Mutating a nanobody against a bacterial VOC family protein

The target was a bacterial VOC family protein: MAKKASVAGKRKLSPAKKTTAVKKKRTVKKVVVKSKRPSKPKKKVLTTPKGYSSVTPYLIIDKASKAIDYYQKIFGAKVVMRMEKPGGKIGHAELKIGDSKIMLADEFPDMGACSPRAFGGCAVSIHLYTKNVDDVVKRAVAGGAKLLMPVMDMFYGDRSGSIEDPFGHRWYISTHIEDVTPATMRKRAAELYAKKK

The starting nanobody, numbered sequentially along its chain, was: QVQLQESGGGLVQAGGSLRLSCVASGRISDFDIMVWFRQAPGKERKFVAAINGGSTKYAESVKGRFTISRDNAKNTVHLQMNSLKPEDTAVYYCHSGFYKSPVHYWGKGTQVTVSS

Computed backbone of the complex, before any changes:
Amino acid sequence: MAKKASVAGKRKLSPAKKTTAVKKKRTVKKVVVKSKRPSKPKKKVLTTPKGYSSVTPYLIIDKASKAIDYYQKIFGAKVVMRMEKPGGKIGHAELKIGDSKIMLADEFPDMGACSPRAFGGCAVSIHLYTKNVDDVVKRAVAGGAKLLMPVMDMFYGDRSGSIEDPFGHRWYISTHIEDVTPATMRKRAAELYAKKK
Amino acid sequence: QVQLQESGGGLVQAGGSLRLSCVASGRISDFDIMVWFRQAPGKERKFVAAINGGSTKYAESVKGRFTISRDNAKNTVHLQMNSLKPEDTAVYYCHSGFYKSPVHYWGKGTQVTVSS
């Protein structure tokens, strides 16, 4: 009983199974030839810095350090930058709230930088989307905000309320609860108008 | 320019009723929320009731006793106040705001006094 001695003539495993897809990358060379003028070498600088949006609100606040504490506690704001002036005033600060930033500073009335209370109100309202508008508004009011509109479901698919914070700035705070198409929006609005002359 | 004018306040005995009205002059869009607030002497202004479209909301202290309603034909909001208590004594303000707008309109207020 001679076992053919191991005819393990198994061919070796070919590593040629190369699905090794060569990625054909584009060794695409850069095409820089469009400019006719001598171009100076420049680093690629984003026109909007990384981490910032094209638009950022800037708030002037009486007692801005207290406002930072309030926004951290109520909105979950995180301090990104804080630059103080002599005397403990905030010269410039930046807070991150969710995926966005706000900027703020203390009043400087001699240069025309006044908080909303100097003007009898605030002409701007900042809209904030949050996971739980009821909780945020409740905590905001408990922390000294004035309720301007109670939290209610609006026909356009947000559950919204609004407050004036203790520093005179106004916030519309919403939780998105329904995606409403423009057509449905117009239908709902038209139904409301039908009850008026 | 929108102006708000409240009426219907007065003196009433505990357990009685009053009906407040708020008439808006000028145009208020159909998306306005209309709110009643009240302010007792020495206290902060507090929410009482709100209506936007067909939805209503009430402060817990008035739920079941007060009813807010809207008469669009007359551009008027009402607050029916039943089972009044001395604690309901306050100046009642009508208030209007727009969706996402910082613009707010306040009436001058109407006094409600509930005697025991």
């Amino acid at each position: 009983m001679a076992k053919k001695a191991s005819v393990a003539g198994k061919r070796k495993l070919s590593p040629a199974k190369k699905t090794t897809a060569v990625k054909k990358k584009r060794t695409v060379k850069k095409v820089v030839v469009k400019s006719k003028r001598p171009s100076k070498p420049k680093k690629k600088v984003l026109t909007t810095p990384k981490g910032y949006s094209s638009v950022t609100p800037y708030l002037i606040i009486d007692k801005a350090s207290k406002a930072i504490d309030y926004y951290q506690k109520i909105f979950g704001a995180k301090v990104v930058m804080r630059m103080e002036k002599p005397g403990g005033k905030i010269g410039h600060a930046e807070l991150k709230i969710g995926d966005s930033k706000i900027m703020l500073a203390d009043e400087f009335p001699d240069m025309g930088a006044c908080s909303p209370r100097a003007f009898g109100g605030c002409a701007v309202s900042i809209h904030l989307y949050t996971k739980n508008v009821d909780d945020v508004v409740k905590r905001a009011v408990a922390g000294g905000a004035k309720l301007l509109m109670p939290v209610m479901d609006m026909f356009y698919g947000d559950r919204s309320g609004s407050i004036e914070d203790p520093f005179g700035h106004r916030w519309y705070i919403s939780t998105h609860i329904e995606d409403v198409t423009p057509a449905t929006m117009r239908k709902r609005a038209a139904e409301l108008y039908a009850k008026k002359k | 320019q929108v102006q708000l004018q409240e009426s219907g306040g007065g003196l009433v005995q505990a357990g009685g009723s009053l009906r407040l009205s708020c008439v808006a002059s000028g145009r208020i869009s159909d998306f306005d929320i209309m709110v009643w607030f009240r302010q007792a002497p020495g206290k902060e202004r507090k929410f009482v009731a709100a209506i936007n479209g067909g939805s209503t909301k009430y402060a817990e202290s008035v739920k079941g006793r007060f009813t807010i309603s809207r008469d669009n034909a007359k551009n008027t909001v009402h607050l029916q106040m039943n089972s009044l208590k001395p604690e309901d004594t306050a100046v009642y303000y009508c208030h209007s705001g727009f969706y996402k707008s910082p613009v707010h309109y306040w009436g001058k207020g109407t006094q409600v006094t509930v005697s025991s």

All structures and effects on binding described here were predicted by computation, and none was measured at the bench.

The first round, Lys57Met + His95Leu + Pro102Val, came out behind the starting design in the prediction. The original residues had hydrogen-bonded to the target's Val151, Leu148 and Arg170, respectively, and Pro102 had also rested against target residues Ala123 to Ser125. The variant could not be placed reliably, so no single mutation could be blamed. The starting design remained the baseline.

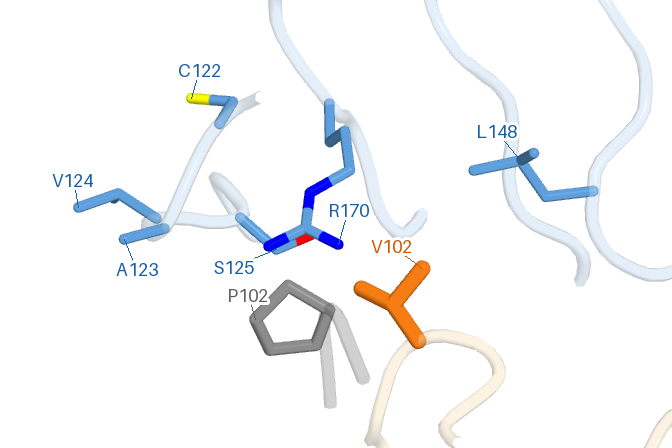
Pro102Val near target Ala123, Val124, Ser125 and Arg170, with the old side chain gray, the new one orange and target residues blue. In every panel, a dashed line is a polar contact in that particular model; the text follows the consensus of the predictions, so the two can differ.

Val35Lys + Gly53His was predicted to be severely damaging. Val35 had sat against the target's Pro150, while Gly53 only grazed its Leu192. A lysine charge beside the nonpolar proline ring was a plausible cause, but without a trustworthy model of the variant, the histidine could not be excluded.

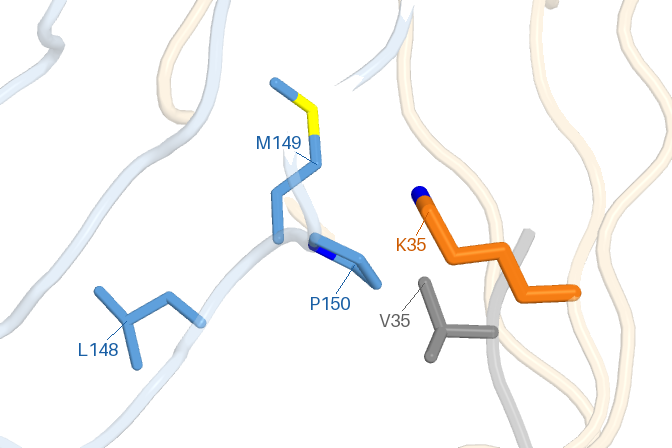
Val35Lys beside target Leu148, Met149 and Pro150.

With Ile28Ala + Phe31Tyr, computed binding hardly moved. Neither residue at binder position 28 held a lasting contact. The tyrosine kept the phenylalanine's contacts with target Phe155 and Ala189 and also reached Leu192, to no evident benefit. The pair was not carried forward.

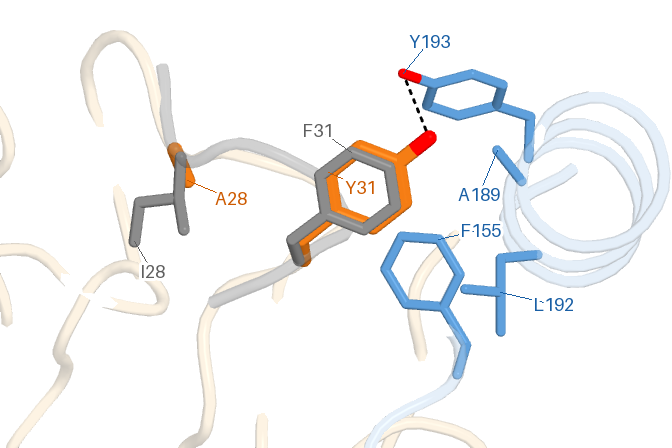
Phe31Tyr and Ile28Ala, with target Phe155, Ala189, Leu192 and Tyr193.

Asp30Ala + Ile33Leu was predicted to be tolerated, though it was not kept. Alanine still touched the target's Tyr193 but lost the hydrogen bond to its backbone and the contact with Leu192. Leucine held target Met149 and let go of Pro150. The lost interactions apparently contributed little.

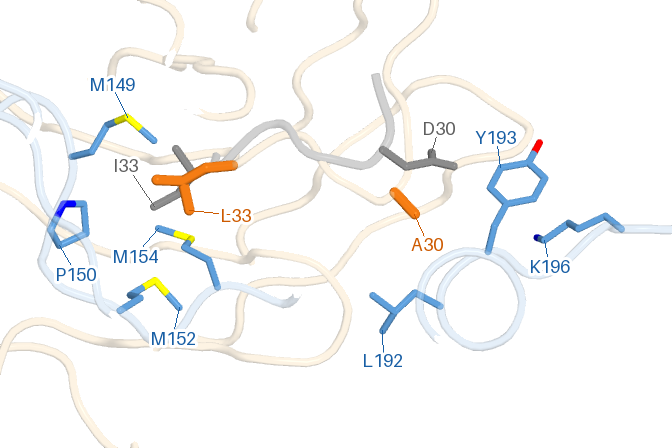
Ile33Leu and Asp30Ala, with target Met149, Pro150, Leu192 and Tyr193.

Ile28Leu + Ile33Ala + Lys57Tyr came out level in the prediction, leaving the baseline unchanged. Tyr57 stayed on target Met152 without the lysine's hydrogen bond. Ala33 also met Met152, which the binder's Asn52 released, while the binder's Val35 and His95 took over Met149. Neighbors seemed able to cover for a shorter side chain on this hydrophobic patch.

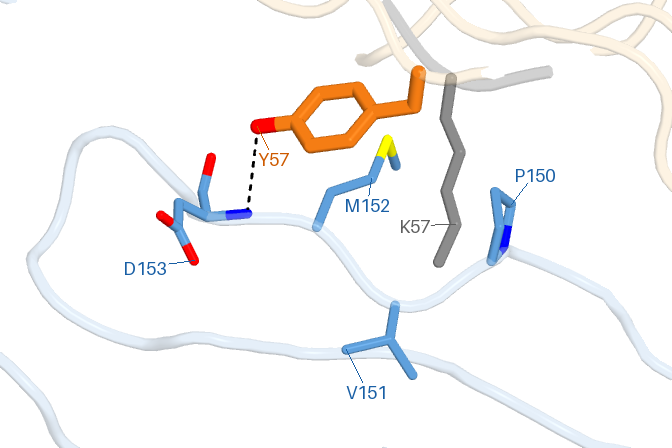
Lys57Tyr beside target residues Pro150 to Asp153.

Computed binding went down sharply with Asn52Arg alone. The asparagine had lain against the target's Met152, and the mutant yielded no dependable complex. A long, charged side chain was probably hard to accommodate there.

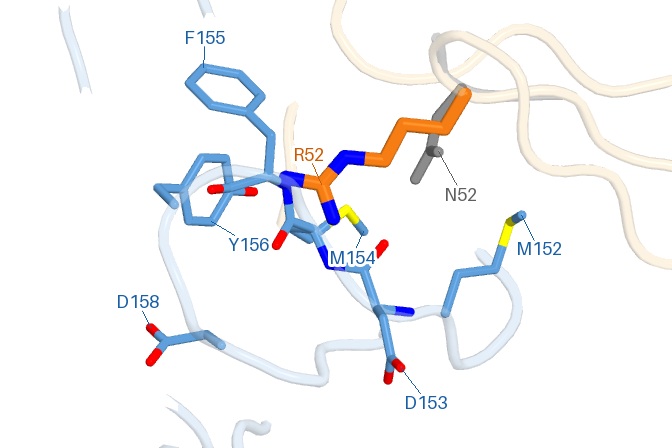
Asn52Arg laid onto the earlier design's pose, near target Met152, Asp153 and Met154.

With Gly53Tyr + Tyr99Val, the modelled interface improved greatly. Where glycine had only skimmed target Leu192, Tyr53 lay against both Leu192 and Lys196, whose aliphatic portions suit an aromatic ring. In CDR3, Val99 exchanged the old contact with target Tyr156 for Met154 and Tyr172. The credit could not be divided, and both mutations entered the baseline.

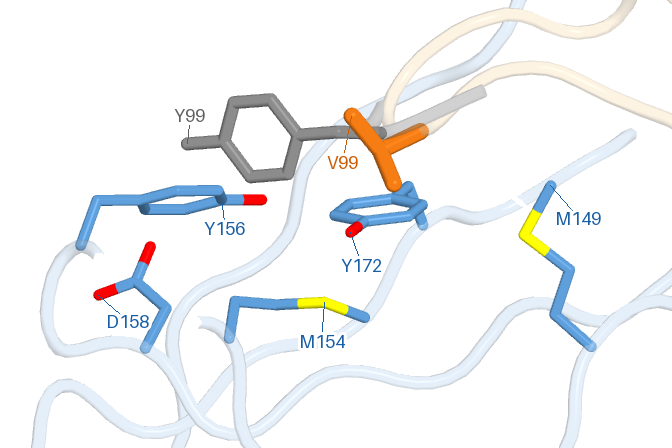
Tyr99Val among target Met154, Tyr156 and Tyr172.

Ser101Thr + Pro102Glu was computed to be unfavorable against this new baseline. Glu102 kept the backbone hydrogen bond to target Arg170, added a salt bridge to it and reached Tyr172, but left Ala123 and Val124. Thr101 found no stable partner. The ion pair may have been a poor exchange for the fit and rigidity of proline.

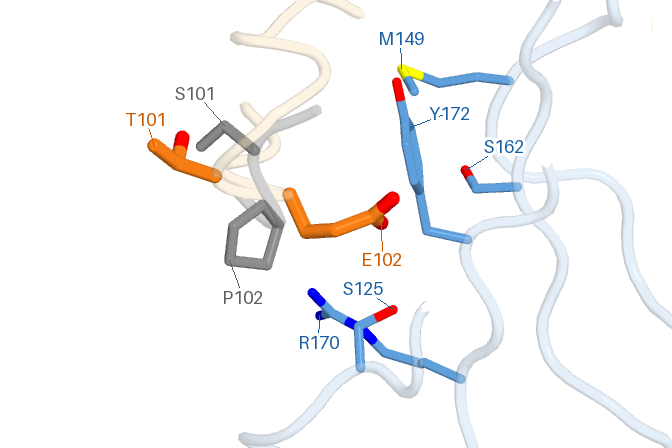
Pro102Glu and Ser101Thr near target Ser125, Arg170 and Tyr172, with the old binder laid onto the new pose.

Ile33Phe + Val99Pro made little difference to predicted binding and was set aside. Phe33 touched target Met149 as isoleucine had, and Pro99 retained Met154 while losing Tyr172. Both sites appeared to accept nonpolar residues of different shapes.

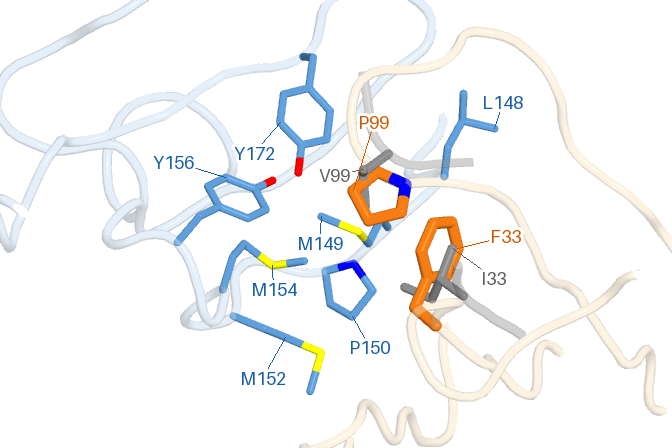
Val99Pro and Ile33Phe, with target Met149, Met154 and Tyr172.

Ser29Asp + Gly54Ile was computed to be neutral, so the baseline stood. Ile54 and its neighbor Tyr53 both gained contact with target Met154 and Phe155, while the binder's Val99 slipped off Tyr172 and Asp29 held nothing steadily. The gains and losses may have cancelled.

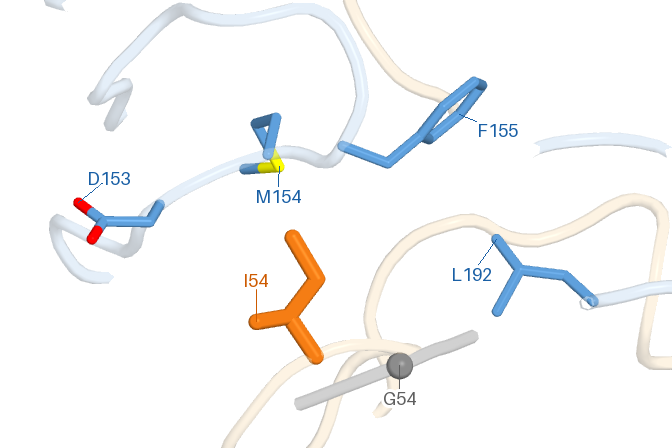
Gly54Ile beside target Asp153, Met154, Phe155 and Leu192.

Ile33Val + Asn52Gly + Gly54Asp fell far behind in the prediction. In the baseline, Ile33 touched target Met149 and Asn52 brushed the stretch from Met152 to Met154, but the variant had no credible bound arrangement. Glycine might have loosened CDR2, or the new carboxylate might have been unwelcome near the target's Asp153 and its hydrophobic neighbors.

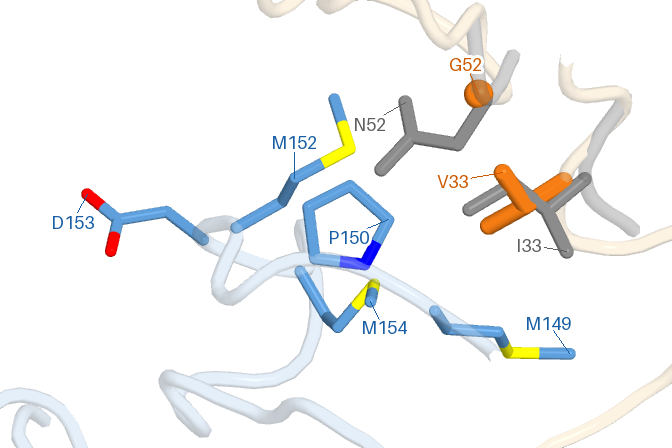
Ile33Val and Asn52Gly laid onto the earlier design's pose, near target Met149, Met152 and Asp153.

Ser29Phe + Ala50Val + Asn52Ile left computed binding about where it was and was not adopted. Val50 added target Met152 to its Pro150 contact, Ile52 settled against Met149 and Met152, and Phe29 made no persistent contact. Binder position 52 could thus take a branched hydrophobic residue in this combination, although the contacts did not explain why the extra packing earned nothing.

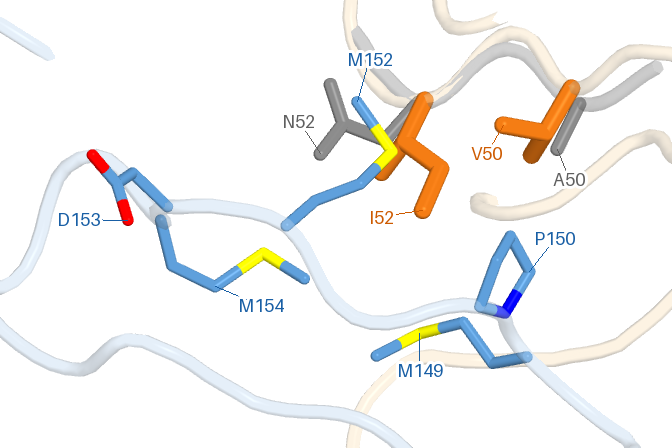
Asn52Ile and Ala50Val, with target Met149, Pro150 and Met152.

On introducing Gly97Arg, the modelled interface deteriorated badly. Glycine had made no stable contact, whereas arginine pressed against target Met149 and Tyr172. The nanobody shifted, forming new CDR1 contacts as its Val99 lost Tyr172. Most likely there was too little room for so large a residue in the original orientation.

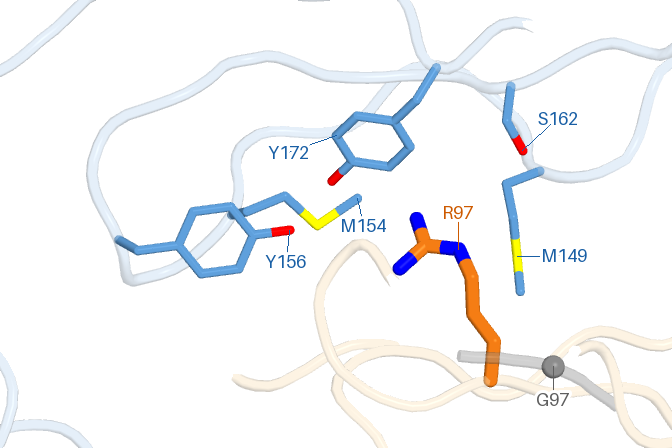
Gly97Arg among target Met149, Met154, Tyr156 and Tyr172.

Thr56Lys + His95Gln was predicted to be damaging. Lysine, like threonine, only brushed target Met152, and glutamine hydrogen-bonded to the backbone of target Leu148, which histidine scarcely reached in this baseline. These contacts offered no explanation for the loss.

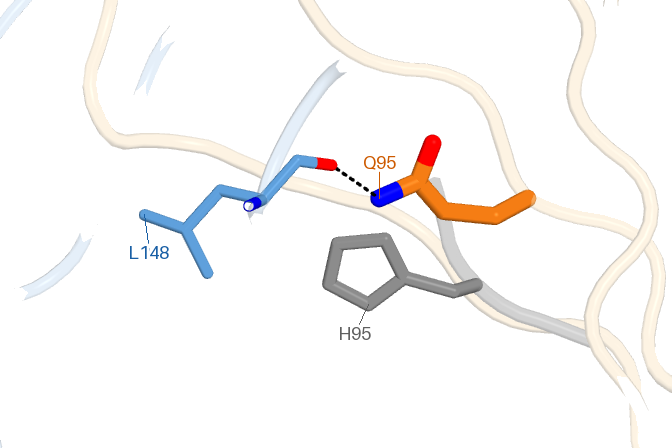
His95Gln beside target Leu148.

Computed binding went up with Gly54Leu, which joined the baseline. Leucine reached target Met154 and Phe155, where glycine had offered nothing. Covering that nonpolar surface presumably outweighed the contacts lost between binder Asn72 and target Lys196, and between binder Val99 and target Tyr172. Isoleucine had touched the same pair without benefit, so either side-chain shape mattered or the accompanying Ser29Asp had masked a gain.

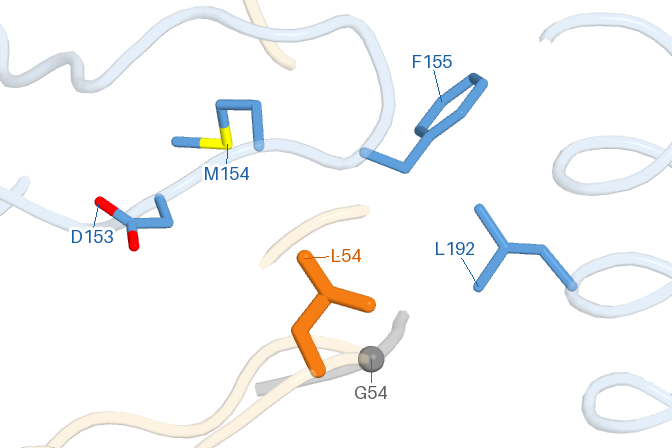
Gly54Leu beside target Asp153, Met154, Phe155 and Leu192.

Ile33Val + Pro102Thr came out behind in the prediction. Valine kept target Met149 but lost Met152. Threonine added hydrogen bonds to target Arg170 and the Cys122 backbone while giving up Val124, and the binder's Tyr53 parted from Lys196. As with glutamate at position 102, new polar bonds seemed not to repay lost packing, though either mutation could have been responsible.

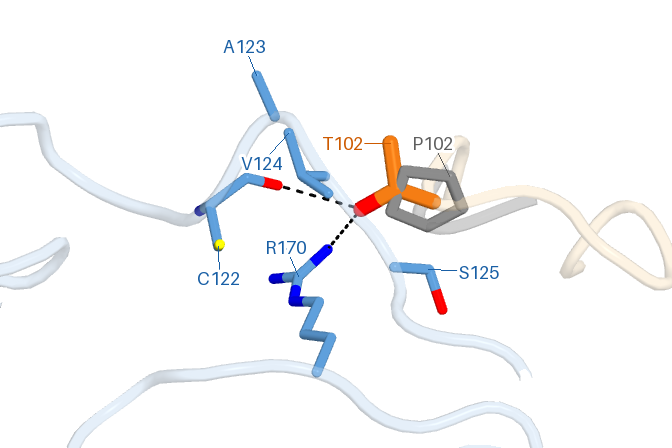
Pro102Thr with target residues Cys122 to Ser125 and Arg170.

Ile51Asp + Leu54Tyr + Lys57Val was predicted to be advantageous and became the baseline. Tyr54 kept target Met154 and Phe155, extended to Asp153 and Arg188, and hydrogen-bonded to that arginine. Val57 lay on target Pro150 and Met152, giving up the bond to Val151 but removing a positive charge near Arg159. Asp51, like isoleucine, only grazed target Met152. Elsewhere, binder Asp32 formed a salt bridge with Lys196 and binder Ser55 bonded to the Asp153 backbone, while Val99 left target Met154. The tyrosine's reach and the relief of charge repulsion were plausible contributors, but neither was isolated.

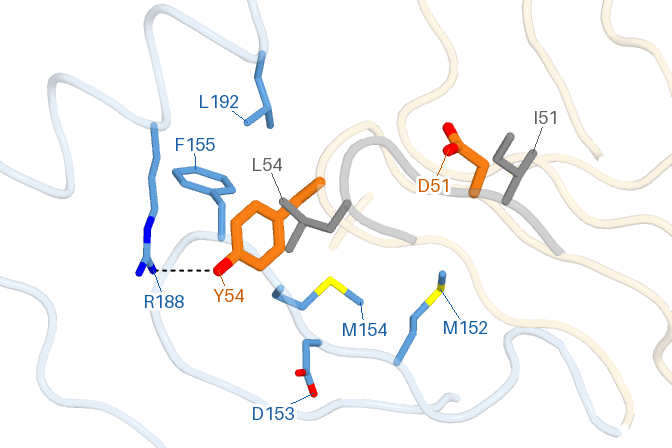
Leu54Tyr and Ile51Asp, with target residues Met152 to Phe155 and Arg188.

Ile33Glu + Tyr105Trp was computed to be unfavorable and was not kept. Glu33 still lay against target Met149, and neither aromatic residue at binder position 105 made a lasting contact. Placing a carboxylate against a nonpolar methionine was the likelier cost, although an indirect effect of the tryptophan could not be ruled out.

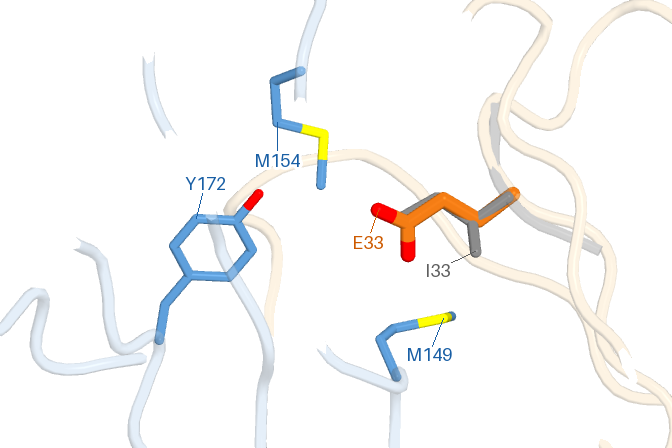
Ile33Glu near target Met149, Met154 and Tyr172.

The best design overall therefore carried Ile51Asp + Gly53Tyr + Gly54Tyr + Lys57Val + Tyr99Val. Its interface was modelled with confidence, and it came out far ahead of the start in the prediction.

Its sequence was: QVQLQESGGGLVQAGGSLRLSCVASGRISDFDIMVWFRQAPGKERKFVAADNYYSTVYAESVKGRFTISRDNAKNTVHLQMNSLKPEDTAVYYCHSGFVKSPVHYWGKGTQVTVSS

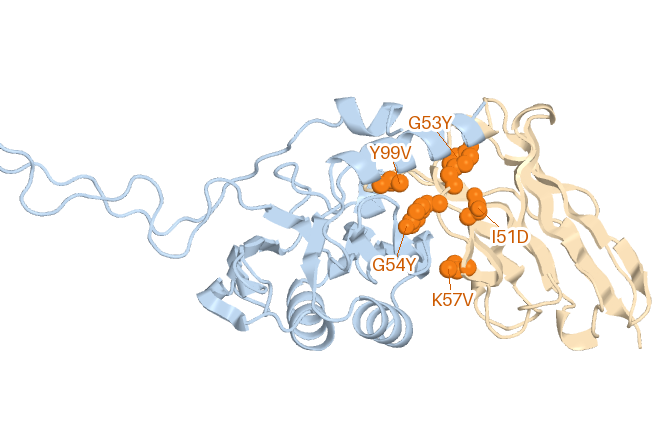
The whole final complex, with the target pale blue, the binder pale orange and side chains that differ from the start as orange spheres.

Taken together, the predictions favored a binder that covered the target's largely hydrophobic stretch from Leu147 to Tyr156 and reached the helix bearing Arg188, Leu192 and Lys196. Every gain included a larger side chain at binder position 53 or 54: tyrosine at 53 against the helix, and leucine or tyrosine at 54 over Met154 and Phe155, with only the leucine tested alone. Valines at 57 and 99 accompanied these gains. Around them, the binder's Val35, Phe47 and Ala50 enclosed target Pro150, its His95 held Leu148, its Lys100 lay along His127, Tyr156 and Tyr172, and its Pro102 fitted against Ala123 to Ser125.

The predictions also favored keeping Pro102 and His95, since every combination replacing either fell behind. Binder position 33 accepted nonpolar residues from alanine to phenylalanine, although valine and glutamate appeared only in losing combinations. The clearest thing to avoid was arginine at 52 or 97, followed less certainly by charge at 35 or 54. Well-fitted nonpolar and aromatic side chains in CDR2 did more for predicted binding than added hydrogen bonds or a salt bridge in CDR3.